# Designing a nanobody against a halobacterial DUF7344 protein

Our target is a DUF7344 domain-containing protein from Halobacteria: MIMLDEQLDILSDARRRDLLLALSNETPRTVRTNTAAIQRTEERRDATRMYHIHLPKLEDCGYICWNKETERVTKGPKFAEIQPLLELVTEYEEEYLDSVSPCDSL

Our starting nanobody, numbered sequentially along the chain, is: QVQLQESGGGLVQAGGSLRLSCAASGNLSDIGRVGWYRQAPGKEREFVAGIRFTKQRYADSVKGRFTISRDNAKNTVYLQMNSLKPEDTAVYYCAADLMYTYSRYWGQGTQVTVSS

Co-folded model of the target and the binder:
Amino acid sequence: MIMLDEQLDILSDARRRDLLLALSNETPRTVRTNTAAIQRTEERRDATRMYHIHLPKLEDCGYICWNKETERVTKGPKFAEIQPLLELVTEYEEEYLDSVSPCDSL
Amino acid sequence: QVQLQESGGGLVQAGGSLRLSCAASGNLSDIGRVGWYRQAPGKEREFVAGIRFTKQRYADSVKGRFTISRDNAKNTVYLQMNSLKPEDTAVYYCAADLMYTYSRYWGQGTQVTVSS
């Protein structure tokens, strides 16, 4: 897989973009994956996906280091490689977040 | 469920200042982005200012006059509005986008009226 294809795949999910952007601003970061204290079903589902899908995927590619026991995430050895594309994608995303969806304005 | 409460609106003369607050409460997860929006009578709701971590964005119409800031300890975002104009008259809403869920929550709004 060429590096650009891998990076675009990683950045195709909002949850992965959010975590990588957060790490650009603050590290180490606690990512809560223990669902025992989470009440909302949507929040529990997101925590489960973080634990089983997103964190393993990011760690396998070398973009993060993940300590499951402490729930701490830090920048991985390849983090600097994805940072330029992350910045471009999230800058474009900001224009989308500025907008008001027709469903949101009810 | 996240609940947002705006405060600090009111009546002010042109050239004056107001500071709006958006306080978050409820079942919180990490809030990733907070935005301020406004809606004047007969107009669509429009973007005013946003903050994501330390990065701030502003609509062109308010650049240099408005400043957005965040106090993470209080789960509160502020909009400092200086050099107010009658055209700034609107109901101001805050919106929070949660990290990881892509859910957006809106406050109930606070009226800002700028008299000439």

Every structure and every change in binding here is a computer's prediction, not a measurement.

## 1. R57V and Y100S

We begin with R57V in CDR2 and Y100S in CDR3. The binder's R57 forms salt bridges with target E91 and D98, while its Y100 rests against target D18, L19 and M50. Should the binder carry both substitutions, its predicted affinity will fall sharply. No reliable pose emerges, so we can only suspect that the smaller side chains give up too much charge and surface.

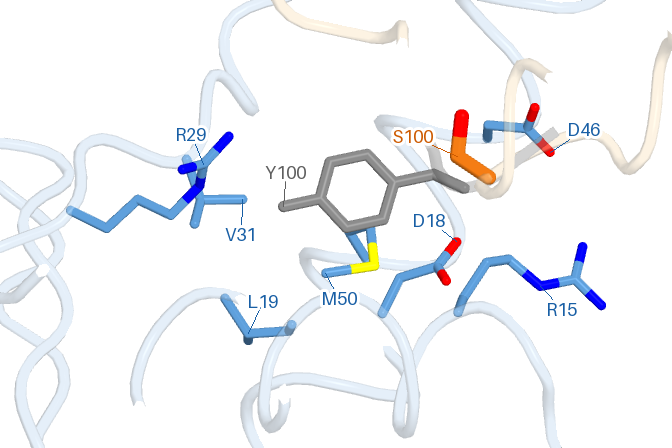
Y100S overlaid on the earlier pose near target D18, L19 and M50, with the old side chain gray, the new orange and target residues blue. Here and below, any dashes link polar atoms that lie close in one sampled model; some don't hold up in repeat predictions, and the text doesn't count them.

## 2. R57K and Y100R

At the same positions, R57K keeps the charge facing target E91 and D98, and Y100R replaces the ring beside target L19 and M50. Scored against the baseline, still our starting design, this mutant is predicted to bind worse. The pose shifts: K57 pairs with target E95 and D98, and R100 contacts target R15. Arginine may suit the tyrosine's partly hydrophobic site poorly, though either substitution could be responsible.

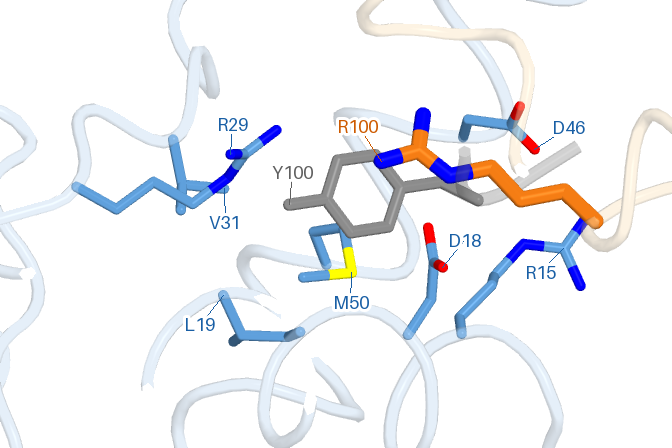
Y100R with target R15, D18, L19 and M50.

## 3. S103R

In CDR3, S103R replaces a serine that only grazes target R40 and E42. Compared with the baseline, the mutant shows essentially no change in predicted affinity. The arginine merely brushes E42, and the binder's Y105 loses its hydrogen bond to R40. We keep the baseline.

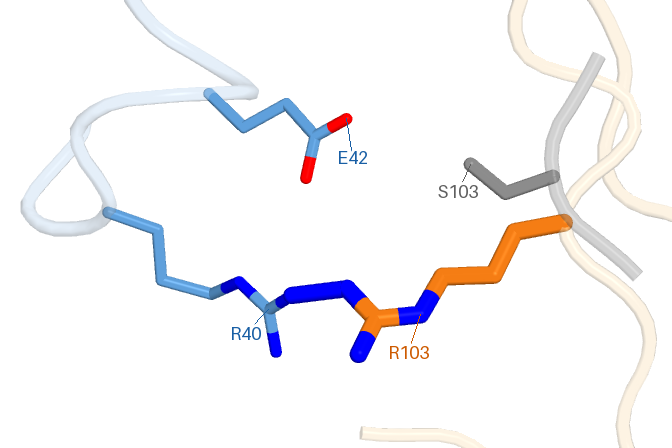
S103R with target R40 and E42.

## 4. S29R and S103R

Now S103R, beside target R40 and E42, joins S29R in CDR1, where the serine skims target R32 and E43. With both, predicted affinity holds about steady, so neither is kept. The binder's R29 finds no lasting partner. Its R103 forms a salt bridge with E42 but sits near the positive R40, so attraction and repulsion may cancel.

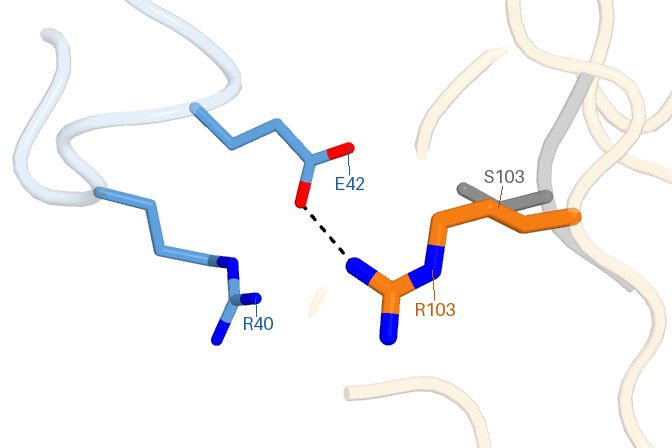
S103R with target R40 and E42.

## 5. S29D

S29D puts a negative charge at that lightly engaged position near target R32 and E43. Its computed binding is judged about equivalent, and the baseline stays. Aspartate makes no stable contact either, suggesting that this side chain matters little.

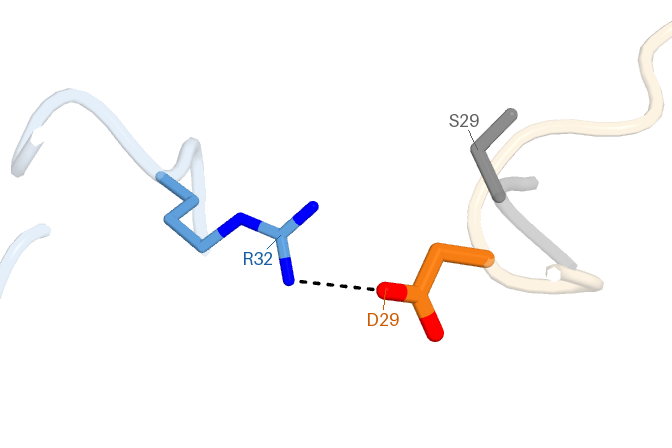
S29D near target R32, with the old binder overlaid on the new pose.

## 6. Y102L and Y105R

Y102L and Y105R replace CDR3 tyrosines: Y102 leans on target A14, and Y105 hydrogen-bonds to target R40. Relative to the baseline, the mutant gains predicted affinity, so we carry both forward. L102 makes only glancing contacts, while R105 forms a salt bridge with target E43 despite lying near R40. That bridge may help, but we cannot separate the substitutions.

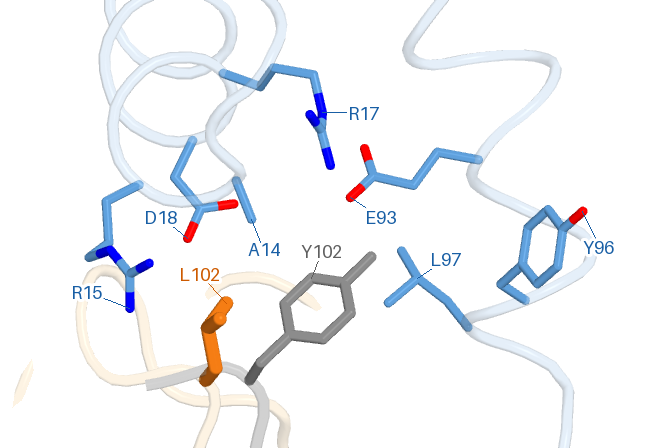
Y102L with target A14, R15, D18 and E93.

## 7. L102R

Next, L102R replaces the leucine that just brushes target A14, R15 and D46. Should the binder carry it, its modelled affinity will rise, making this our new baseline. R102 lies against A14 and forms salt bridges with target D18 and E93. Reaching these acids apparently outweighs both the nearby target R17 and the loss of the bridge from binder R105 to target E43.

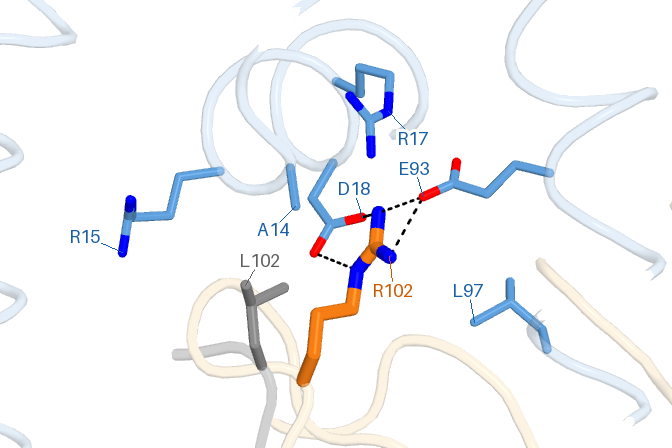
L102R with target A14, R17, D18 and E93.

## 8. K55R and S103R

We combine K55R in CDR2 with S103R. The binder's K55 pairs with target E91, and S103 now has no persistent contact. Against the baseline, predicted binding is judged better, and both substitutions are kept.

R55 lies against target L21, hydrogen-bonds to the side chain and backbone of target T90, and pairs with target E94. Arginine's broad tip can donate more hydrogen bonds than lysine's. R103 now bridges to target E42 and D46. Although S103R was neutral earlier, its surroundings have changed, so either substitution may contribute.

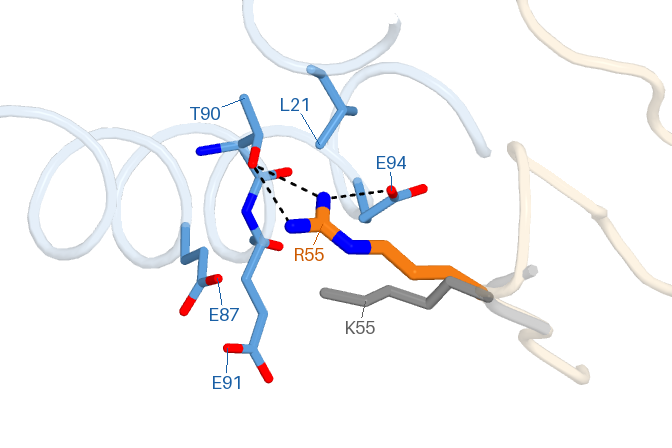
K55R with target L21, T90, E91 and E94.

## 9. F53T

F53T removes a CDR2 ring that covers target L21, A22 and N25. Compared with the baseline, the mutant loses predicted affinity. Threonine reaches L21 and N25 but misses A22, and the binder's R55 slips off L21. The larger hydrophobic side chain probably fills this helical surface better, so we keep it.

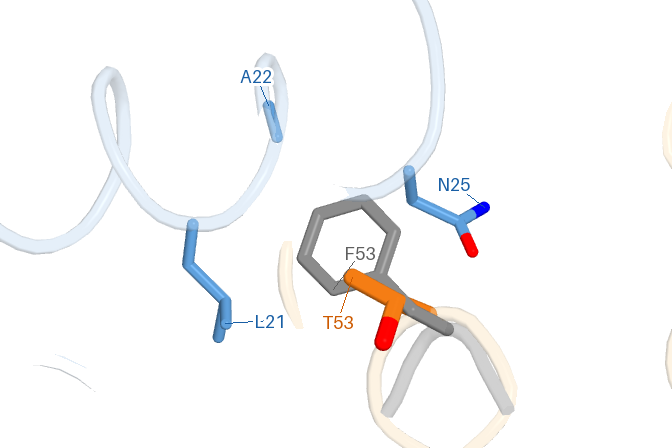
F53T with target L21, A22 and N25.

## 10. R33V and T54H

Here we make R33V in CDR1 and T54H in CDR2. The binder's R33 hydrogen-bonds to the backbone of target L97 and pairs with target D98, while T54 grazes target N25. With both substitutions, affinity is expected to fall. H54 gains a hydrogen bond to N25, but V33 hardly reaches L97. Losing arginine's polar contacts is a plausible cost, though it is not tested alone.

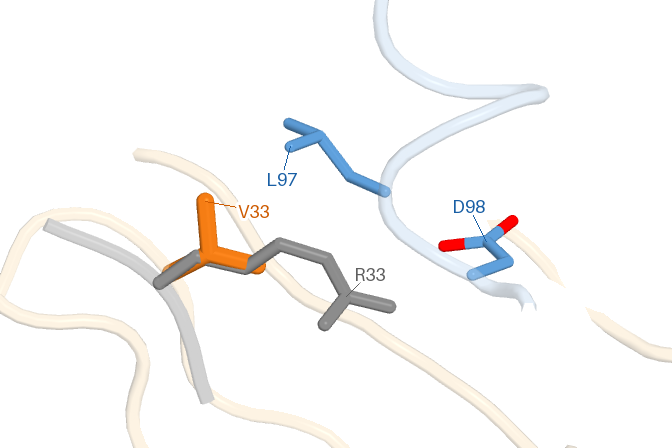
R33V with target L97 and D98.

## 11. R52E

R52E reverses a CDR2 charge. The binder's R52 forms salt bridges with target D18, E93 and E94, and lies against target L21 and L97. Scored against the baseline, the mutant is predicted to bind worse. Glutamate still touches L21 but faces like charges at D18 and E94, and the binder's R55 loses contacts too. This acidic pocket seems to need a positive partner.

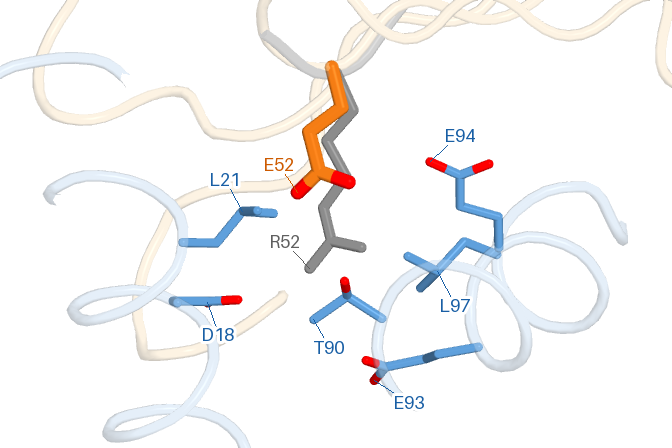
R52E with target D18, L21, E93 and E94.

## 12. R52D and T101K

R52D again replaces the arginine serving target D18, E93 and E94, this time with T101K in CDR3, where threonine skims target D46. Relative to the baseline, we see a large loss of predicted affinity. D52 sits near the like-charged E94, while K101 gains salt bridges with target E42 and D46. Those new pairs apparently cannot make up for the missing arginine.

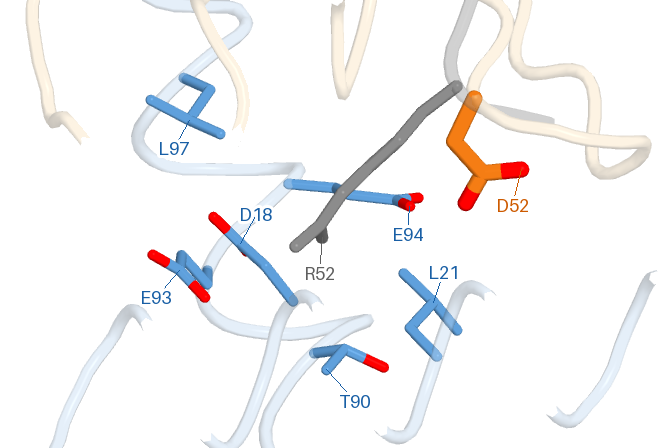
R52D with target D18, E93 and E94.

## 13. R33Y and R102Y

R33Y and R102Y replace the arginines that pair with target D98 and with target D18 and E93, respectively. Should the binder carry both, its predicted affinity will drop steeply. Y33 still touches target L97 and hydrogen-bonds to D98, but Y102 only brushes target R15 and D104. The lost salt bridges probably matter, consistent with the gain from L102R alone.

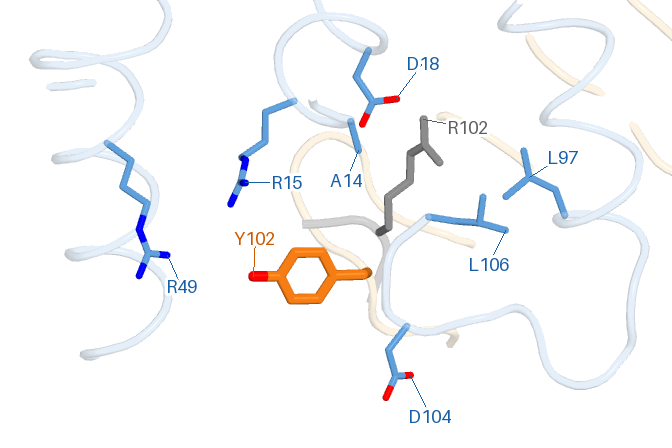
R102Y with target A14, R15, D18 and D104.

## 14. R55H and R104I

Now consider R55H and R104I. The binder's R55 engages target L21, T90 and E94. Its R104, in CDR3, hydrogen-bonds to the backbone of target L97 and S99 and pairs with target D104. This mutant's computed binding is judged far worse than the baseline's. H55 holds no steady contact, and I104 simply rests against target V100. Both lack arginine's reach and reliable charge, and either could account for the loss.

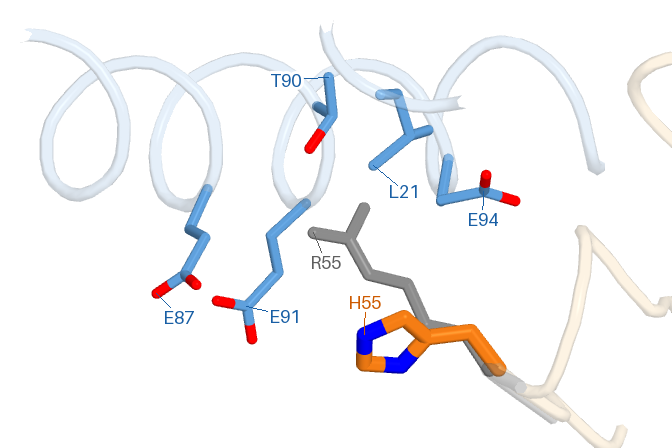
R55H with target L21, T90 and E94.

## 15. M99R

In CDR3, M99R replaces a methionine lying against target D18. Compared with the baseline, the mutant shows a loss of predicted affinity. R99 does form a salt bridge with D18, but the binder's framework Y37 loses its hold on target D98. Since binder R52 and R102 already pair with D18, another positive charge may crowd the site.

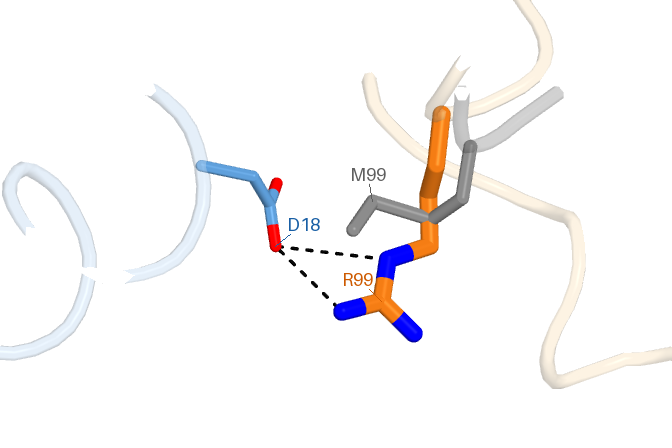
M99R near target D18, with the old binder overlaid on the new pose.

## 16. R52A

R52A trims the arginine facing target D18, E93 and E94 to a methyl group. With this substitution, affinity is expected to fall. Alanine scarcely reaches E94, and the binder's R55 again loses contacts. Because even a neutral replacement costs predicted binding, the arginine's own interactions seem to matter, beyond any repulsion from the acidic replacements.

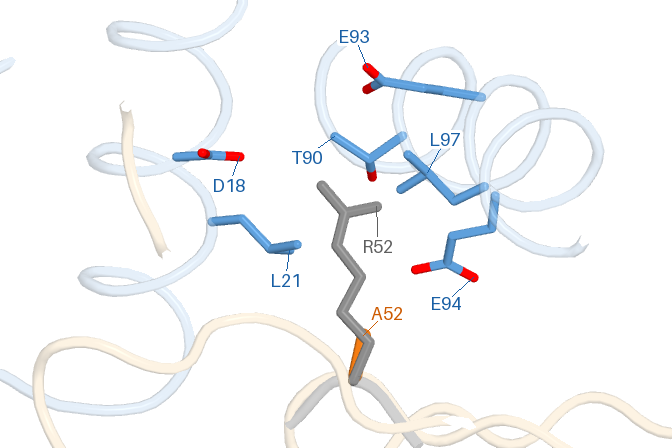
R52A with target D18, E93 and E94.

## 17. Y100R and R104N

We pair Y100R with R104N. The binder's Y100 lies against target R15, D18, L19 and M50 and hydrogen-bonds to target R29, while its R104 holds target L97, S99 and D104. Against the baseline, predicted binding is judged far worse. The model finds no trustworthy pose, so contacts cannot explain the result. Every mutant replacing Y100 fares worse, but each also carries another substitution.

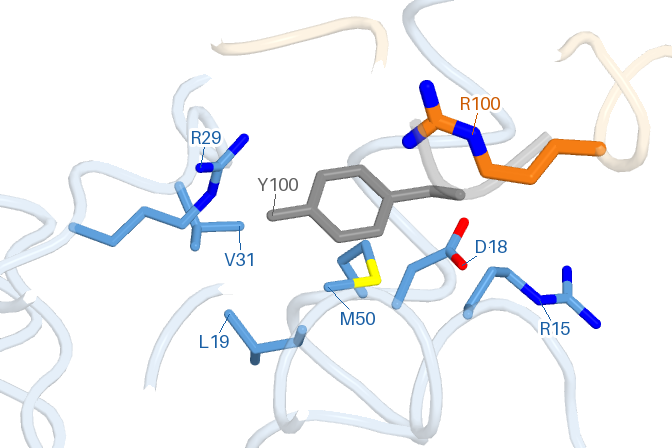
Y100R overlaid on the earlier pose near target R15, D18, L19 and M50.

## What the predictions favor

The best design is mutant 8, which differs from the start by K55R, Y102R, S103R and Y105R. It has a confidently modelled interface and is predicted to bind far better.

Its sequence is: QVQLQESGGGLVQAGGSLRLSCAASGNLSDIGRVGWYRQAPGKEREFVAGIRFTRQRYADSVKGRFTISRDNAKNTVYLQMNSLKPEDTAVYYCAADLMYTRRRRWGQGTQVTVSS

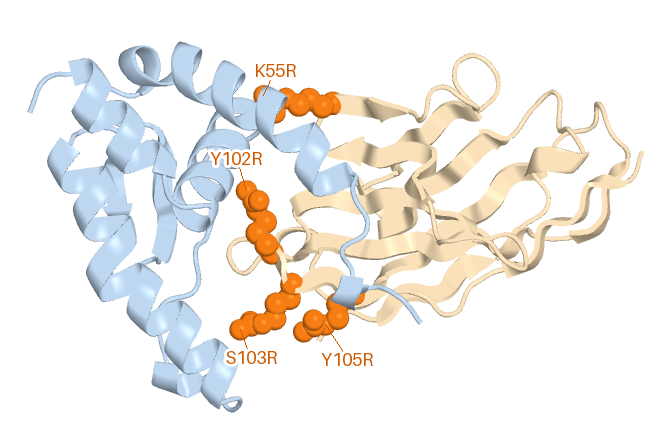
The final complex, with the target pale blue, the binder pale orange and side chains that differ from the start as orange spheres.

The predictions favor long, positive side chains that reach the target's acids. The clearest cases are binder R52 and R102, facing target D18 and E93. Evidence from paired substitutions also supports binder R55 at target T90 and E94, R103 at target E42 and D46, and R33, R57 and R104 along the target stretch from E94 to D104.

Alongside these charges, the models favor aromatic bulk: binder F53 over target L21 and A22, and probably Y100 against target L19 and M50. The framework's Y37, F47 and W106 also touch the target's tail, though they go untested.

The changes to avoid are an acidic or tiny residue at binder position 52, a small polar one at 53, and arginine in place of M99. Positive charge alone is not enough: it does nothing evident at binder position 29, and a new salt bridge can accompany weaker predicted binding when established contacts are lost.